Designing a minibinder against TsaB

The target is the bacterial protein TsaB.

Target sequence: MQNPSHKFQLLIISIASPLLVGVYREGELIEEISSDKKTSEVLLPIITEMLERYSVESIIYTRGPGSYMAIKLTYIMLKTIEIVRNIPCYGCSAFMVNGGQPVKAIGKLYFIKEKETIITKKYEQPPVTKFALPQRIHDLELDEESTPEYVLPAV

Starting binder sequence: WNLPLVLKKQKEFEKAFKKIFEKHGIPEKDYKRLIKLVVDFFGDPQLQGTKKESRKLAKPFIAVRGTFNPSFSDDELQILFDAVMDFVDALLQ

Nothing here is measured in an assay: all structures and effects on binding are a model's predictions.

Problem: Can I order F42K without worrying about losing binding?

Solution: No, binding is predicted to drop sharply. Phe42, in the binder's second helix, rests against target Ile76, and with lysine there the model cannot place the binder reliably. A charged group is probably a poor neighbour for that nonpolar side chain. The starting sequence remains the working design.

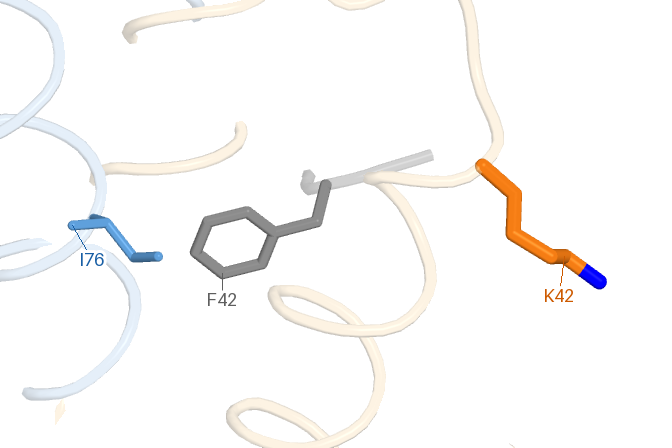
F42K is overlaid on the earlier design's pose near target Ile76, with the old side chain gray, the new one orange and the target blue. Each close-up shows one of several predicted models, with close polar atoms joined by dashes; the discussion ignores those that don't recur across predictions.

Problem: Up, down, or flat: where does binding go after D30I?

Solution: Up, by a large predicted margin. In the binder's second helix, Asp30 only grazes target Ile83, and so does Ile30. Elsewhere, binder Phe68 loses touch with target Val84, so the contacts do not explain the gain. Removing a charge at the edge of a nonpolar patch may help. The D30I variant becomes the working design.

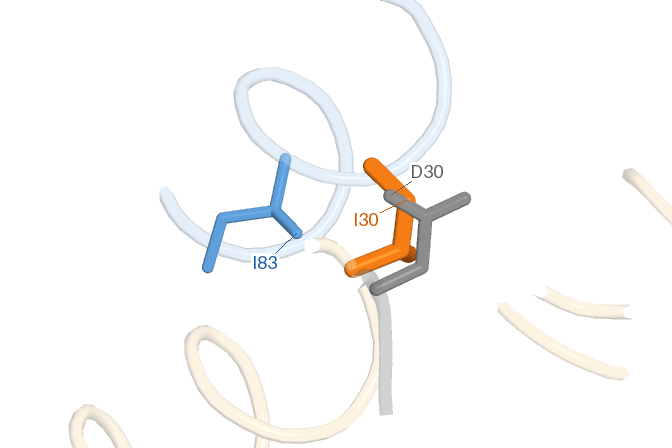
The D30I change is shown beside target Ile83.

Problem: Say whether L47W raises binding.

Solution: It doesn't; it lowers predicted binding greatly. Leu47, in a binder loop, forms a backbone hydrogen bond with target Lys72 and nestles against both that residue and target Pro148. Tryptophan still touches Lys72 but gives up the bond and Pro148. New contacts from binder Phe41 to target Lys72 and binder Phe68 to target Val84 do not compensate. The double ring seems to fit poorly, and Leu47 stays.

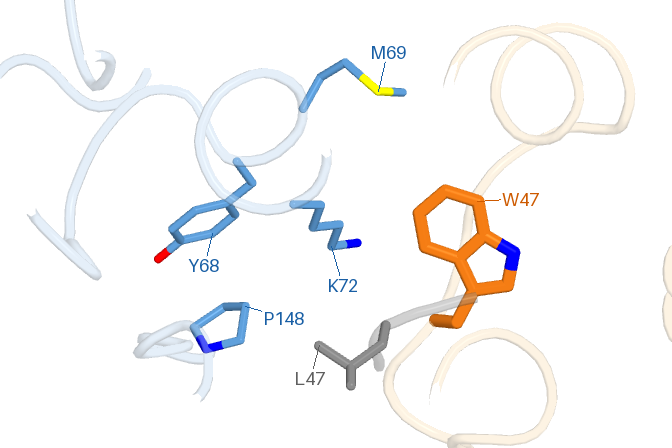
L47W is shown with target Tyr68, Met69, Lys72 and Pro148.

Problem: Would N69Y disrupt binding to the target?

Solution: No, modelled binding looks undisturbed. Asn69, in a binder loop, has no lasting contact with the target, whereas tyrosine reaches target Val84. Binder Phe61 also picks up target Ile76, and binder Phe68 meets Val84. The added contacts bring no clear benefit, so the working design keeps Asn69.

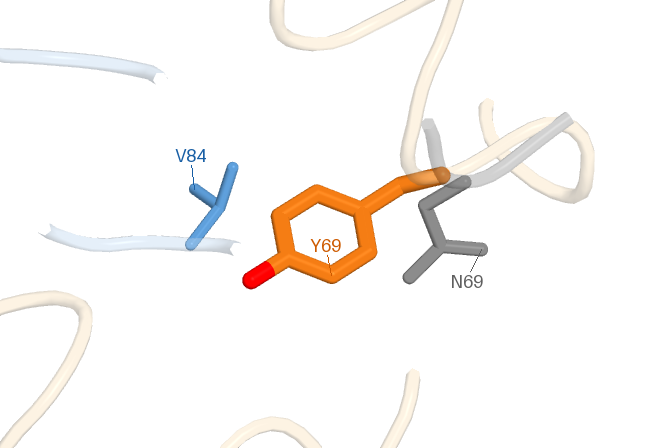
N69Y is shown beside target Val84.

Problem: What is the expected affinity change for the I30F variant?

Solution: A large predicted decrease. Where the binder's Ile30 brushes target Ile83 from the second helix, phenylalanine finds no stable partner. The binder shifts, and its Leu34, Gln46 and Val64 part from target Val84, Tyr150 and Met77, respectively. Since isoleucine outperforms both aspartate and phenylalanine, the position appears to favor a compact nonpolar side chain. Ile30 stays.

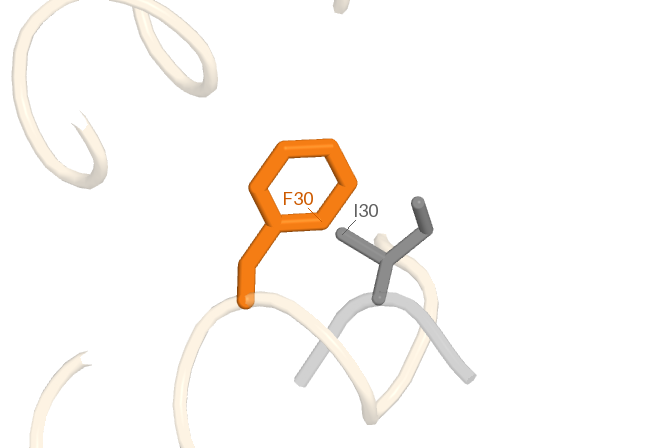
I30F is shown with the old binder overlaid on the new pose and no target residue near enough to draw.

Problem: Can I order L37M and count on keeping binding?

Solution: No, binding is expected to drop. From the binder's second helix, leucine and methionine both touch target Ile76, Lys79 and Ile83, and the variant adds a contact between binder Phe42 and Ile76. The contacts leave the decline unexplained, though the more flexible methionine may cost more to hold in place. Leu37 is kept.

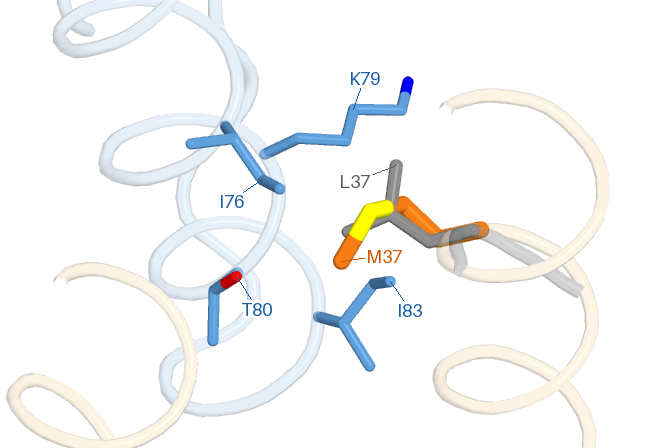
L37M is shown among target Ile76, Lys79, Thr80 and Ile83.

Problem: Is binding up, down, or flat after L47Y?

Solution: Down, the model predicts. Tyrosine in this binder loop retains leucine's contact with target Lys72 but loses the backbone hydrogen bond and the contact with target Pro148. Binder Phe41 gains Lys72, while binder Leu37 loses target Ile76. The penalty is milder than with tryptophan, but the shared losses suggest that aromatic rings seat the loop badly. The change is dropped.

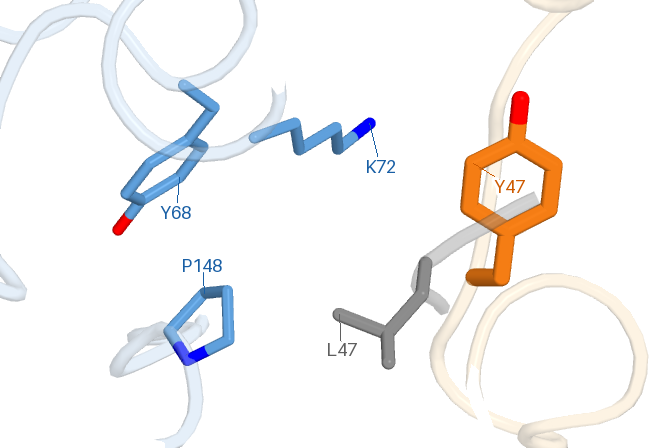
L47Y is shown with target Tyr68, Lys72 and Pro148.

Problem: Say whether L47A raises binding.

Solution: It doesn't; computed binding falls steeply. Leucine holds this binder loop against target Lys72 and Pro148, while the alanine variant yields no dependable bound structure. A lone methyl group is probably too short to span those residues. With both smaller and larger replacements faring worse, leucine's shape seems to matter, and the working design retains it.

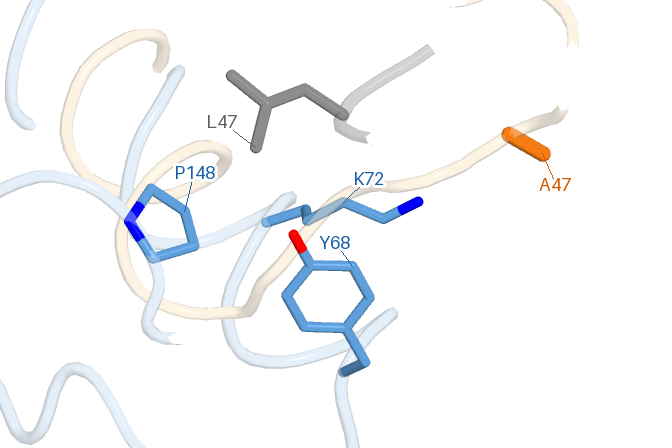
L47A is overlaid on the earlier design's pose, with target Tyr68, Lys72 and Pro148.

Problem: Would L37R disrupt binding to the target?

Solution: Yes, predicted binding is severely disrupted. Leu37 in the binder's second helix lies against target Ile76, Lys79 and Ile83; with arginine, the binder's placement becomes uncertain. A likely reason is that the change puts a positive charge among two isoleucines and beside a lysine of the same charge. Leu37 stays.

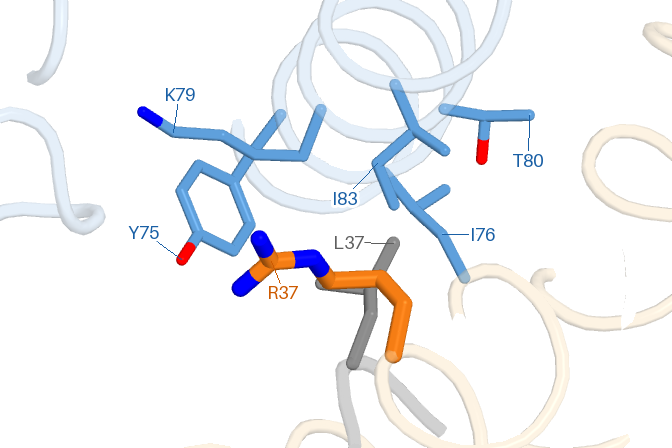
L37R is shown with target Tyr75, Ile76, Lys79, Thr80 and Ile83.

Problem: What affinity change is expected for the L57W variant?

Solution: A steep decrease is expected. Leu57, in the binder's third helix, sits against target Met69, Lys72 and Leu73, as does tryptophan. Binder Phe41 gains a contact with Lys72, and binder Val64 loses target Met77. These small differences hardly account for the loss, but the bulky ring may strain the fit between the helices. Leu57 is kept.

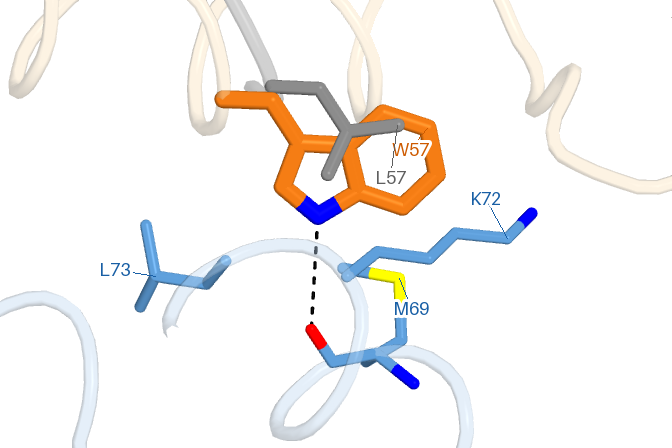
L57W is shown against target Met69, Lys72 and Leu73.

Problem: Can I order F41L without worrying about losing binding?

Solution: No, the model predicts much weaker binding. Phe41, in the binder's second helix, covers target Tyr75 and Ile76. Leucine reaches only Ile76, and binder Leu37 loses its own contact with that residue. The ring probably supplies reach and an aromatic partner for Tyr75 that leucine cannot. The working design keeps Phe41.

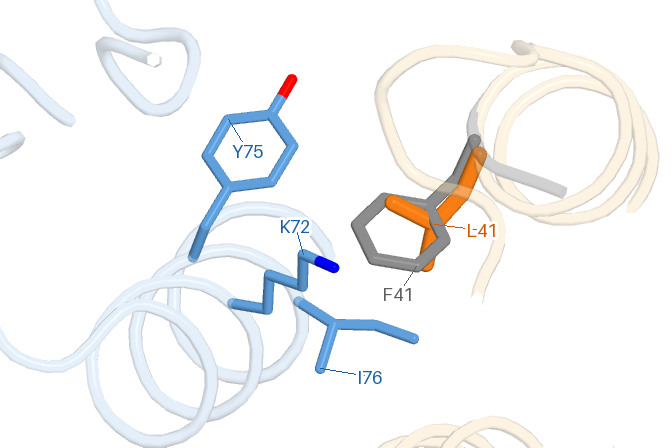
F41L is shown with target Lys72, Tyr75 and Ile76.

Problem: Up, down, or flat: what happens to binding after E53Q?

Solution: Far down, in the prediction. Glu53, in the binder's third helix, leans on target Met69, and the glutamine variant cannot be positioned with confidence. The two side chains are similar in size, so that contact alone does not explain the result. The negative charge may matter, perhaps by attracting target Lys72, although the working design shows no salt bridge there. Glu53 stays.

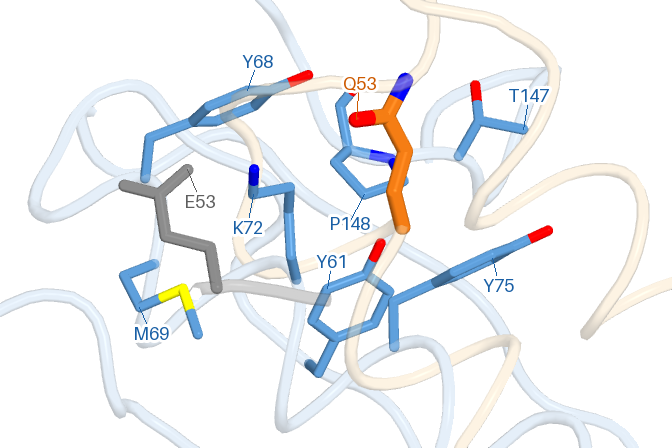
E53Q is overlaid on the earlier design's pose, with target residues including Tyr68, Met69, Lys72 and Pro148.

Problem: Say whether R65L raises binding.

Solution: It does, according to the model. Arg65, in the binder's third helix, touches target Val84, whereas leucine settles against target Thr80. Binder Phe68 now contacts Val84, and binder Phe41 gains target Lys72. A shorter, uncharged side chain plausibly suits this largely nonpolar surface and leaves room for Phe68. R65L joins D30I in the working design.

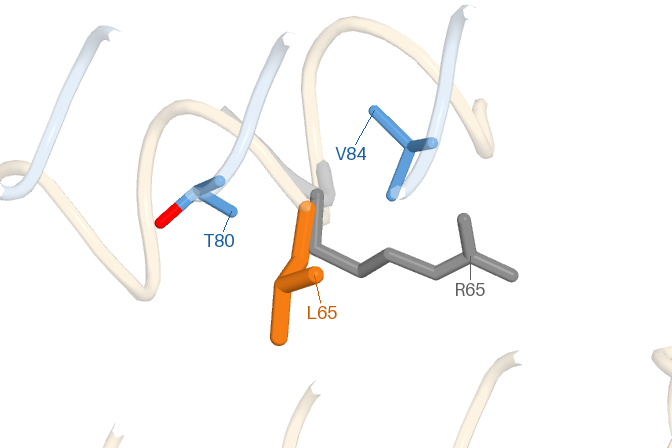
R65L is shown with target Thr80 and Val84.

Problem: Would P60G disrupt binding to the target?

Solution: No, predicted binding holds about steady. Pro60, in the binder's third helix, presses against target Leu73 and Met77, which glycine only skims. Binder Glu53 gains a salt bridge with target Lys72, and binder Phe42 and Phe61 pick up target Ile76. Meanwhile, binder Leu37 loses Ile76 and binder Phe41 loses Lys72. These gains and losses may cancel, and Pro60 is retained.

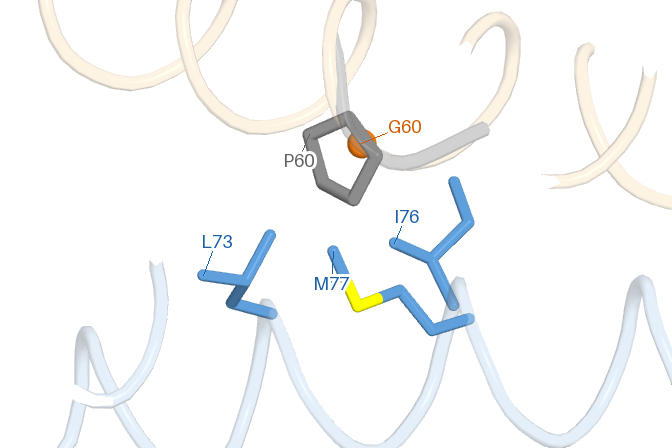
P60G is shown with target Leu73, Ile76 and Met77.

Problem: What is the expected affinity change for the R33M variant?

Solution: None to speak of is predicted. Arginine and methionine both lie against target Ile83 from the binder's second helix. That suggests the contact relies on the nonpolar stretch of the side chain and has little need of the charge. Arg33 stays.

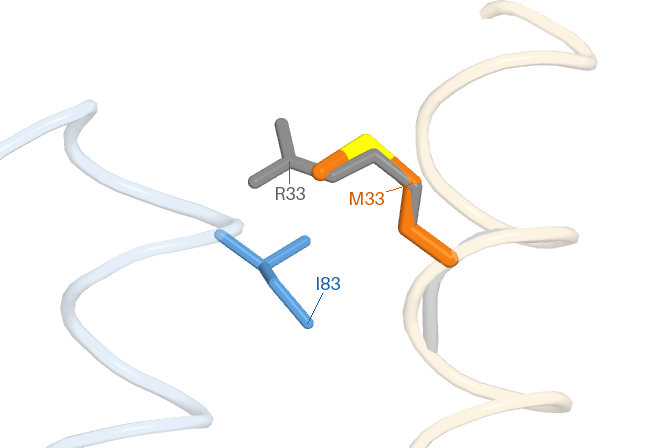
R33M is shown beside target Ile83.

The best design overall is D30I/R65L. It is predicted to bind far better than the start, and its interface is modelled with confidence.

Final binder sequence: WNLPLVLKKQKEFEKAFKKIFEKHGIPEKIYKRLIKLVVDFFGDPQLQGTKKESRKLAKPFIAVLGTFNPSFSDDELQILFDAVMDFVDALLQ

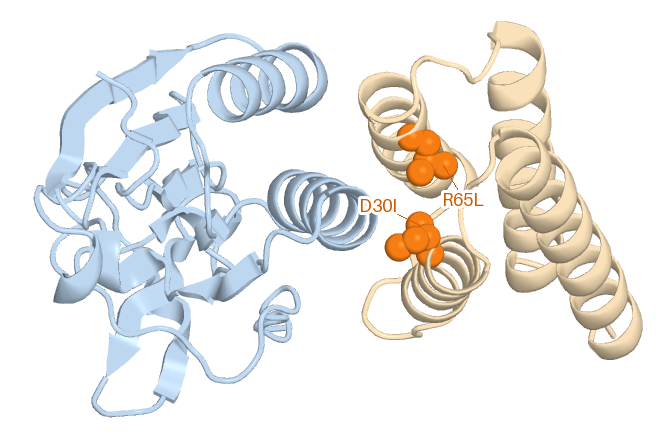
The whole final complex shows the target in pale blue and the binder in pale orange, with the side chains changed by D30I/R65L as orange spheres.

Against TsaB, the predictions favor a binder that lays closely fitted nonpolar side chains along the target's helical surface from Met69 to Val84. On the binder's second helix, that means leucine at 37, facing target Ile76, Lys79 and Ile83, and phenylalanine at 41, reaching target Tyr75. The binder's loop does best with leucine at 47, beside target Lys72 and Pro148. Its third helix favors leucine at 57 and 65 and negatively charged glutamate at 53, while compact isoleucine suits its edge position 30. Binder Val64 and Phe68 also make broad contacts, though no variant tests them.

The predictions argue against positive charge at binder positions 37 and 42, aromatic bulk at 30, 47 and 57, smaller side chains at 41 and 47, methionine at 37 and glutamine at 53. Binder positions 33, 60 and 69 each tolerate the one change tried, with no clear gain in predicted binding.